Changing an antibody Fv against ribosomal protein uL23

The starting design is an antibody Fv that sits against large ribosomal subunit protein uL23 from Syntrophus aciditrophicus. Its heavy chain mainly covers the end of a helix, and its light chain holds the target's N-terminal stretch. All structures and binding effects here are computer predictions, not laboratory measurements.

Target: MTELHQIVKRMLVTEKSTLEKDEKNKYYFEVDRRANKIEIRKAVERLLKVTVDDVHVINIKGKKKRTGRIIGKRRDWKKAVVTLAQGNTIDIYHGV

Starting design: VH: EVQLVESGGGLVQPDGSLRLSCAVSGYPLIGNVYINWIRQAPGKGLEWVASVARKASPYYNPSVKGRITISRDDSKNTFYLQMNSLRAEDTAVYYCAREVSRGFVISLDVWGQGTLVTVSS VL: DIQLTQSPSSLSASVGDRVTITCRASQSISGFYGNVLNWYQQKPGKAPKLLIYAASTLQSGVPSRFSGSGSGTDFTLTISSLQPEDFATYYCQQLYSVSATFGQGTKVEIK

Folding the sequences together gives this model.
């Protein structure tokens, strides 16, 4: 994969991710399902100008959704948990 | 103040080799900050050649396939562009430019003055 | 590769004119956090200078007569009132992918 913005789609901000950011310097991203740990590390490091210690990937199965008699399925996606080296931080929304 | 200075250009024969330098001053190189090499043939537009960082894999334009390699000397705060098997179409001014990221969008905010490479027999 | 096509390739204009340059990408270059399309100005014998990044954000020190707009595949650089120092060649550039590409350039000349 050569498209940086296709590999790292967006940063995820939840109650859990906020606590892990503050306590463990871990950041959560939605990533391309085809991306491996090496590609994710490279993309995060280049896009955000940080040094990455570790990448852990989690495949998330889409949840089934019922609308009346129709049962659909949301798409599967991949989550990456990225641990930054000491002294590195990511702050897209500085000082809100 | 950040400055980039290219050097090492000159006249070279076809199939020859040349090493260009991009010296960075006014800012220490940071591990994952990329320097981009951009070239411009006389009277032509800009063409990306390669991207290099201290601790990350380099990237190359397929058009220079196997003929260009990047290295650096951290003690001199300098990136090198090694050019081999040179051809007439490699004649250009070669610039280095600093890559920055602002809100996940990357751009080239500081450019050197360029160094001319002429490939002729 | 993401190809960028600029239009026009050249134009002639007078001081005070409004100038519009377009850039079309072969595929969308919009990420979640912005459009990865940059504009550069180059004067003869000089290195390019960053004018606009993320399609519409002015680089520090760039006069407000320059503006950028667009998203997805279609982008525009506008000079609201052309000044003598604005006669130059303008390039769009994408860094949505690792393989940066530039448009072919638009030369703005004095009429």
């Amino acid at each position: 994969m050569t498209e940086l913005h296709q590999i790292v789609k967006r940063m995820l901000v939840t109650e859990k991710s906020t606590l892990e950011k503050d306590e463990k310097n871990k950041y959560y991203f939605e990533v391309d399902r085809r991306a491996n740990k090496i590609e994710i590390r490279k993309a995060v490091e280049r896009l955000l100008k940080v040094t990455v210690d570790d990448v852990h990937v989690i495949n998330i199965k889409g949840k089934k959704k019922r609308t009346g008699r129709i049962i659909g399925k949301r798409r599967d996606w991949k989550k990456a948990v990225v641990t930054l080296a000491q002294g590195n931080t990511i702050d897209i929304y500085h000082g809100v | 103040e950040v400055q980039l200075v290219e050097s090492g250009g000159g006249l070279v024969q076809p199939d020859g080799s040349l090493r260009l330098s991009c010296a960075v001053s006014g800012y220490p190189l940071i591990g994952n900050v990329y320097i981009n090499w951009i070239r411009q043939a006389p009277g032509k537009g800009l063409e990306w050649v390669a991207s290099v960082a201290r601790k990350a894999s380099p990237y190359y334009n397929p058009s220079v396939k196997g003929r260009i390699t990047i290295s650096r000397d951290d003690s001199k705060n300098t990136f090198y562009l090694q050019m081999n098997s040179l051809r007439a179409e490699d004649t250009a001014v070669y610039y280095c430019a600093r890559e920055v990221s602002r809100g996940f969008v990357i751009s080239l905010d500081v450019w050197g003055q360029g160094t001319l490479v002429t490939v002729s027999s | 590769d993401i190809q960028l096509t600029q239009s026009p390739s050249s134009l002639s204009a007078s001081v005070g004119d409004r100038v519009t340059i377009t850039c079309r990408a072969s595929q969308s270059i919009s990420g979640f956090y912005g459009n990865v399309l940059n504009w550069y100005q180059q004067k003869p014998g000089k290195a390019p200078k960053l004018l606009i990044y993320a399609a519409s954000t002015l680089q520090s020190g760039v006069p407000s007569r320059f503006s950028g707009s667009g998203s997805g595949t279609d982008f525009t650089l506008t000079i609201s009132s052309l000044q003598p120092e604005d006669f130059a060649t303008y390039y769009c550039q994408q860094l949505y992918s690792v393989s940066a590409t530039f448009g072919q350039g638009t030369k703005v000349e004095i009429k």

Numbering is sequential along each chain. Binder residues are labelled heavy or light, and all others are the target's. Heavy Tyr34, Ser51, Tyr59 and Glu99 surround the target's Arg46, while light CDR-L1 and CDR-L3 meet Thr2 through His5, Arg10 and Met11. Each variant is compared with the template, the best design so far.

The first variant combines heavy N32L and F104I. Heavy Asn32 rests on Glu45 and hydrogen-bonds to the Val50 backbone; heavy Phe104 lies against Phe29 and Leu48, its backbone bonding to His5. The pair ranks far worse, with no reliable pose. Losing either the polar amide or the aromatic ring could be responsible.

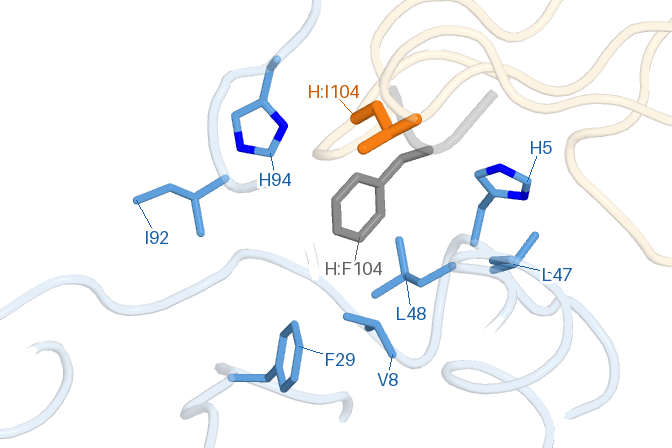
Heavy F104I near His5, Phe29 and Leu48, with the old side chain gray, the new one orange and target residues blue. Throughout, dashed lines are the polar contacts of just the one model drawn; the discussion ignores those that don't recur across predictions.

Heavy Y34L comes with light L95D. The tyrosine lies against Arg46, and the leucine grazes His5 and Arg46. Predicted binding is much weaker, and the model cannot place the binder confidently. A lost ring or a poorly solvated new charge may be the cause.

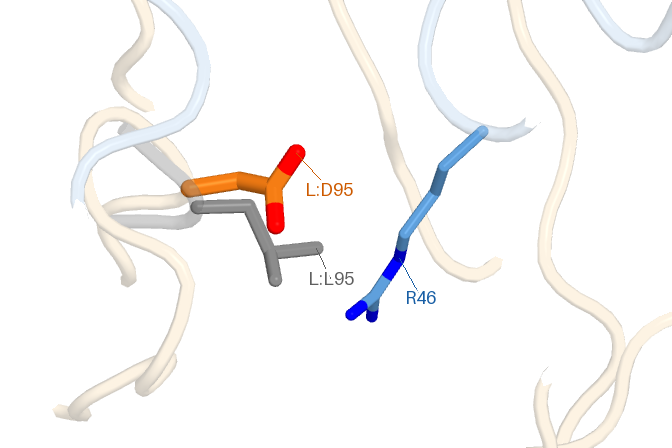
Light L95D beside Arg46, overlaid on the template's pose.

Heavy S51E replaces a CDR-H2 serine that hydrogen-bonds to Arg46. It comes out far behind in the prediction, without a dependable pose. Although glutamate complements arginine's charge, there may be room here only for a small side chain.

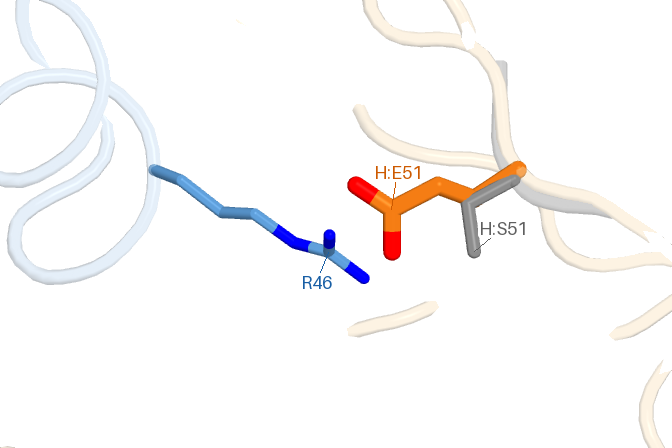
Heavy S51E beside Arg46, overlaid on the template's pose.

Heavy E99G and F104Y alter CDR-H3, where the glutamate forms salt bridges with Arg46 and Lys49 and the phenylalanine meets Phe29 and Leu48. Predicted affinity decreases sharply, and the pose is uncertain. Glycine cannot pair with those charges, and tyrosine brings a hydroxyl to a greasy patch; either could matter.

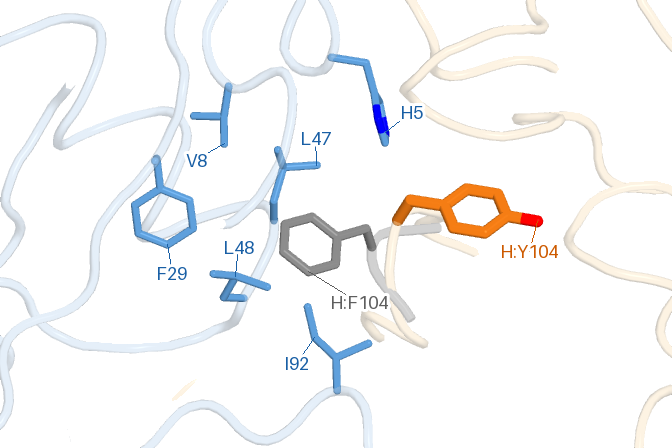
Heavy F104Y near Phe29 and Leu48, overlaid on the template's pose.

Heavy Y34R exchanges the ring lying on Arg46 for a positive side chain. This is predicted to be very harmful, and no convincing pose emerges. Repulsion is plausible, but the earlier leucine variant also lacked the ring, so its loss may suffice.

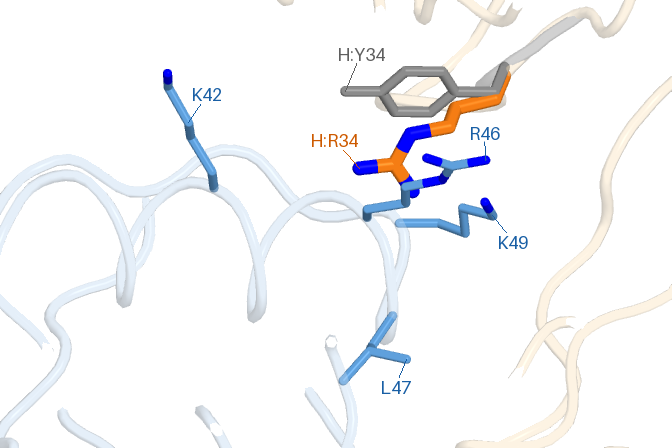
Heavy Y34R among Lys42, Arg46 and Lys49, overlaid on the template's pose.

Heavy S51K accompanies light Y96N. The serine bonds to Arg46, while the tyrosine covers Glu3 and His5 and shares a backbone hydrogen bond with Leu4. The variant ranks far worse and has no trustworthy pose. Lysine, like glutamate, may be too long here, though asparagine's smaller packing surface could also contribute.

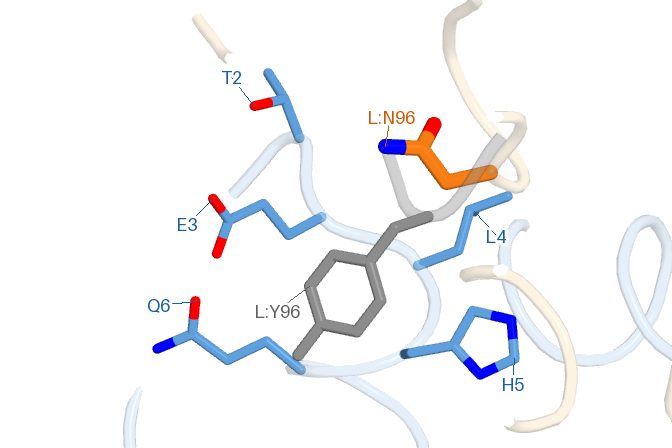
Light Y96N near Glu3, Leu4 and His5, overlaid on the template's pose.

Heavy S57D changes a CDR-H2 serine that only brushes Lys42. Predicted affinity increases greatly, and this variant becomes the template. The aspartate lies against Lys42 and forms a salt bridge, probably supplying a charge partner the lysine lacked. Heavy Tyr34 also gains Lys49, while heavy Tyr59 leaves Arg46.

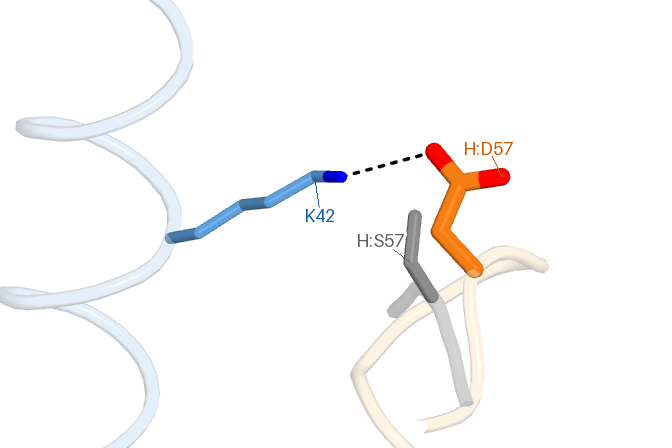
Heavy S57D beside Lys42.

Light Y33F removes the hydroxyl from a tyrosine that rests on Arg10 and hydrogen-bonds to the Met11 backbone. Binding is predicted to be much weaker. The phenylalanine touches His5, Val8 and Arg10, but the Met11 bond disappears, as do light-chain bonds to Glu3 and Leu4. The hydroxyl seems to hold this region in register.

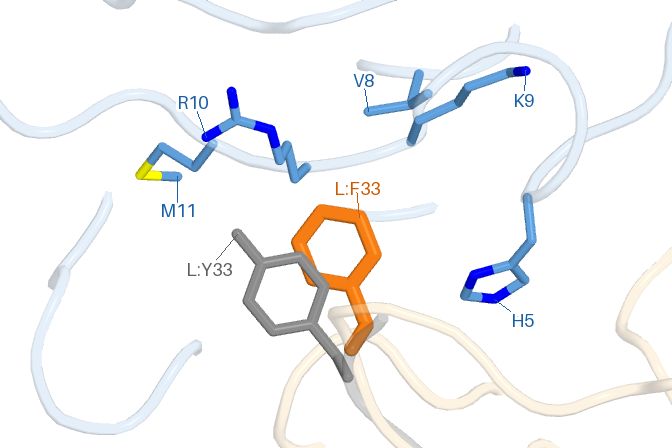
Light Y33F with His5, Val8, Arg10 and Met11.

Light Q27Y replaces a glutamine that hydrogen-bonds to Glu3. It ranks worse. Tyrosine keeps that bond and adds packing, while heavy Tyr59 regains Arg46 and heavy Ser101 loses Lys49. These contacts offer no clear explanation.

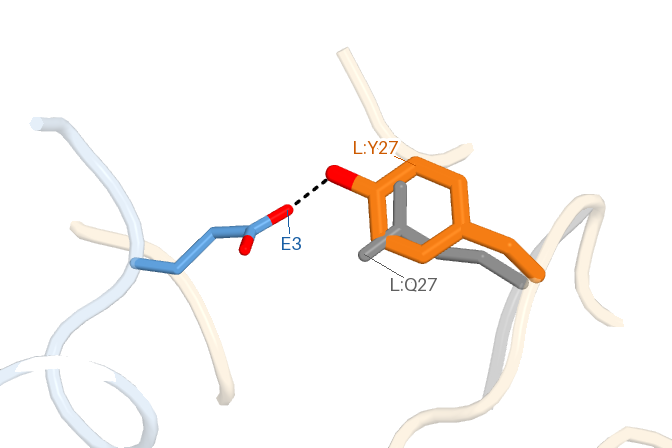
Light Q27Y beside Glu3.

Heavy I30S is paired with heavy I106L. Heavy Ile30 has no consistent target contact, and heavy Ile106 skims Leu4, Arg46, Leu47 and Lys49. The pair comes out ahead in the prediction, and both changes join heavy Asp57 in the template. The serine stays clear of the target, the leucine settles against Arg46 and Leu47, and heavy Tyr59 returns to Arg46. Leucine's branching may fit the helix better, but neither change is tested alone. The salt bridge from heavy Asp57 is no longer a steady contact in this template.

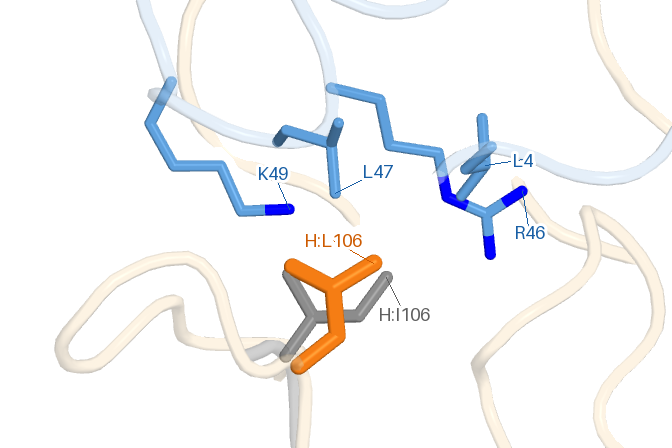
Heavy I106L among Leu4, Arg46, Leu47 and Lys49.

Light F32Y adds a hydroxyl to a ring resting on Arg10. It is predicted to be harmless, but brings no gain and is not kept. Tyrosine makes the same contact, suggesting that the ring does the work.

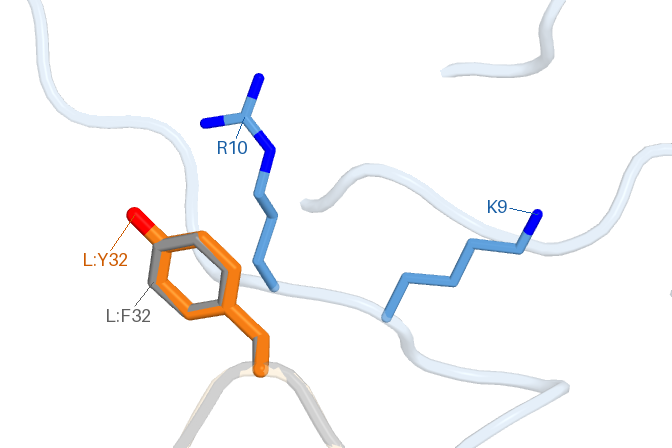
Light F32Y near Lys9 and Arg10.

Heavy N32G and G103L come together. In this template the asparagine lies against Lys49 and Val50 and hydrogen-bonds to Thr51, while the glycine grazes Val96. Predicted affinity decreases. The new leucine reaches His94, but heavy Gly32 holds nothing steadily, so the lost contacts may outweigh the added one.

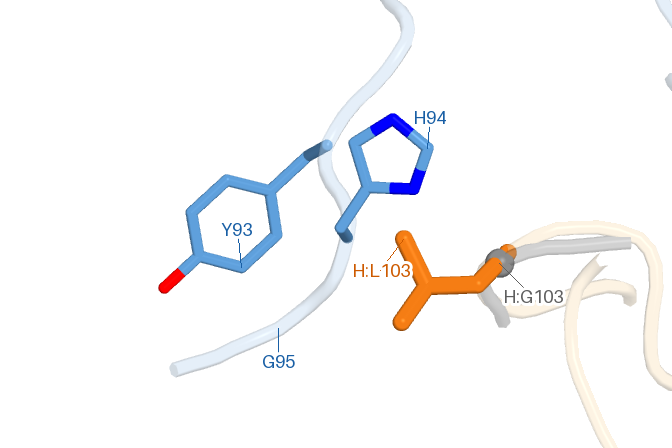
Heavy G103L near Tyr93, His94 and Gly95.

Light F32E and S97G replace residues resting on Arg10 and Glu3, respectively. The variant falls far behind in the prediction. Glutamate touches Arg10 without forming a salt bridge, glycine hardly reaches Glu3, and light Gln27 and Tyr33 lose their hold on Glu3 and Arg10. A missing ring or a looser CDR-L3 could explain it.

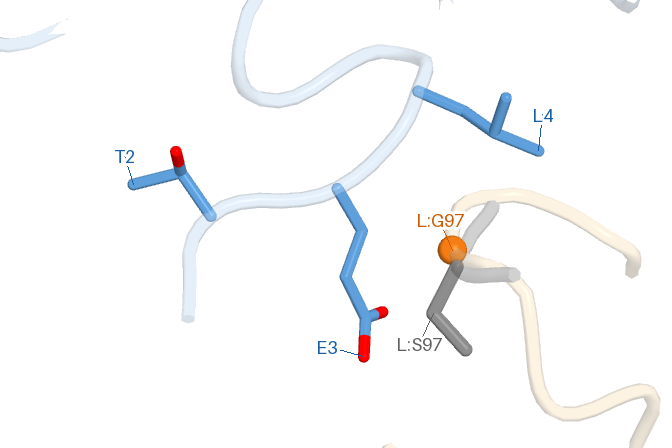
Light S97G near Thr2, Glu3 and Leu4.

Heavy G103L is now tried alone, replacing the glycine that grazes Val96. It ranks about level with the template, which stays. The leucine only brushes Gly95, pointing to heavy N32G as the likely cost in the earlier pair.

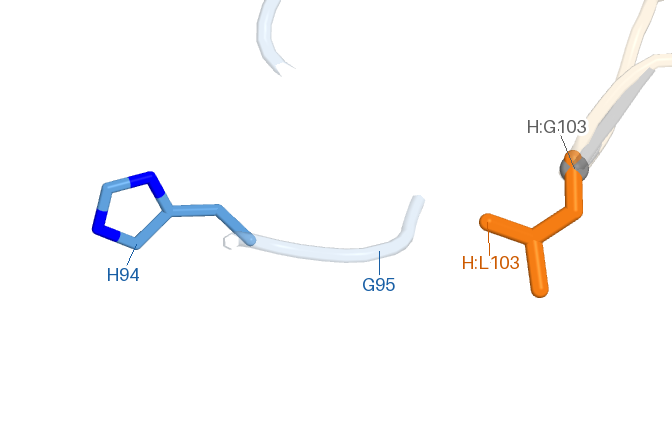
Heavy G103L near His94 and Gly95.

Heavy N32G is combined with heavy L106I, changing the asparagine at Lys49, Val50 and Thr51 and the leucine on Arg46 and Leu47. Predicted binding is much weaker. The pose shifts, glycine makes no lasting contact, and isoleucine keeps Arg46 but loses Leu47. The drop exceeds that of the other heavy N32G variant, which suggests that the leucine matters too.

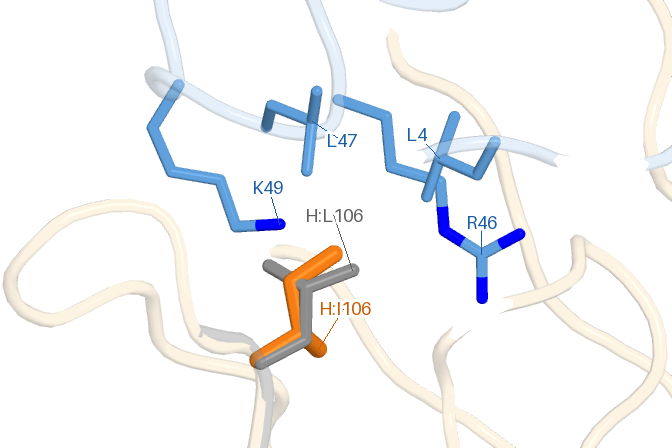
Heavy L106I among Leu4, Arg46, Leu47 and Lys49.

Light L95F enlarges a residue that skims Leu4, His5 and Arg46. The change is predicted to be harmful. Phenylalanine touches them no more closely, and light Gln27 and Tyr96 lose Glu3, although the heavy Asp57 salt bridge returns. The ring may be displacing its neighbours.

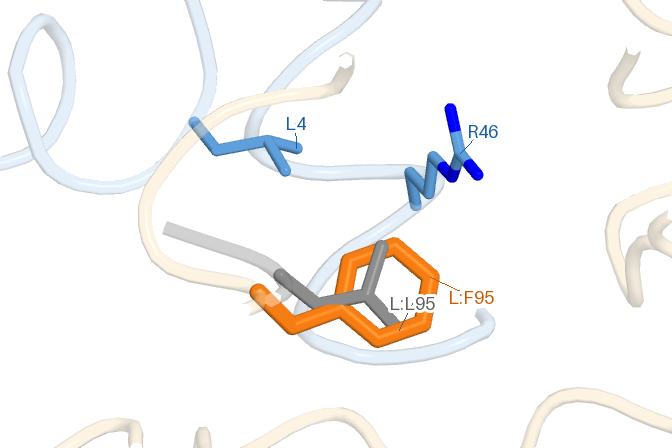
Light L95F near Leu4 and Arg46.

Light S97P replaces the CDR-L3 serine resting on Glu3. It ranks far worse. The binder shifts, with proline meeting Ala43, Arg46 and Leu47, while heavy Tyr34 and Ser101 lose Lys49 and heavy Phe104 loses its bond to His5. Proline's constrained backbone probably reshapes the loop.

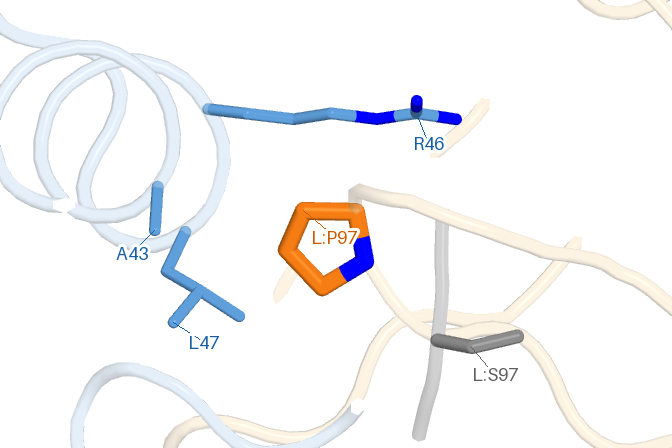
Light S97P near Ala43, Arg46 and Leu47, with the old binder overlaid on the new pose.

Heavy G103E puts a charge on the position that grazes Val96. It comes out behind in the prediction. Glutamate only skirts His94 and Gly95, while light Val98 loses Thr2 and heavy Tyr59 loses Arg46. Since leucine is tolerated here, an unpaired charge is a likelier cause than size.

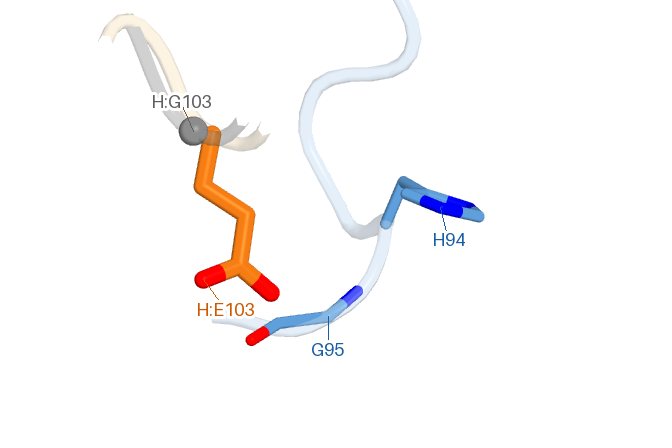
Heavy G103E near His94 and Gly95.

The best design carries heavy I30S, S57D and I106L, with the light chain unchanged. It ranks far better than the start, and its predicted interface is confident.

Final design: VH: EVQLVESGGGLVQPDGSLRLSCAVSGYPLSGNVYINWIRQAPGKGLEWVASVARKADPYYNPSVKGRITISRDDSKNTFYLQMNSLRAEDTAVYYCAREVSRGFVLSLDVWGQGTLVTVSS VL: DIQLTQSPSSLSASVGDRVTITCRASQSISGFYGNVLNWYQQKPGKAPKLLIYAASTLQSGVPSRFSGSGSGTDFTLTISSLQPEDFATYYCQQLYSVSATFGQGTKVEIK

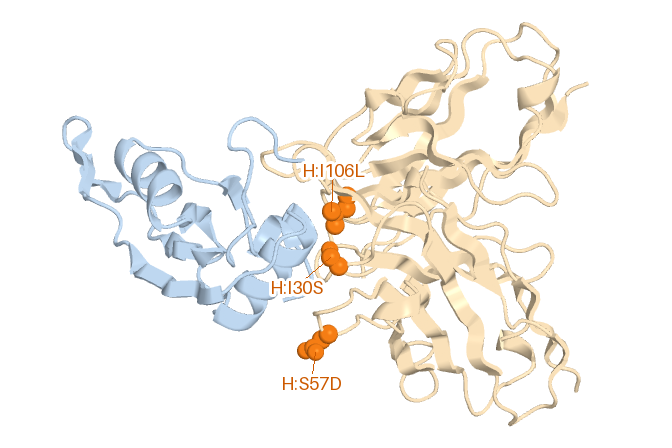
The final complex, with the target pale blue, the binder pale orange and the side chains that differ from the start as orange spheres.

The predictions favor a binder that closely fits the positive patch of Lys42, Arg46 and Lys49: an aromatic ring at heavy 34, a small polar residue at heavy 51, and acids at heavy 57 and probably 99. Aspartate at heavy 57 gives the clearest predicted gain, though its salt bridge comes and goes. With less certainty, they favor asparagine at heavy 32, phenylalanine at heavy 104 against Phe29 and Leu48, and leucine at heavy 106 against Leu47.

On the light chain, they favor tyrosine at 33 for its bond to Met11, a ring at 32 over Arg10, and the original Gln27, Leu95, Tyr96 and Ser97 along the target's N-terminus. They argue against long charged side chains beside Arg46, an acid at heavy 103, extra bulk at light 27 or 95, and proline at light 97.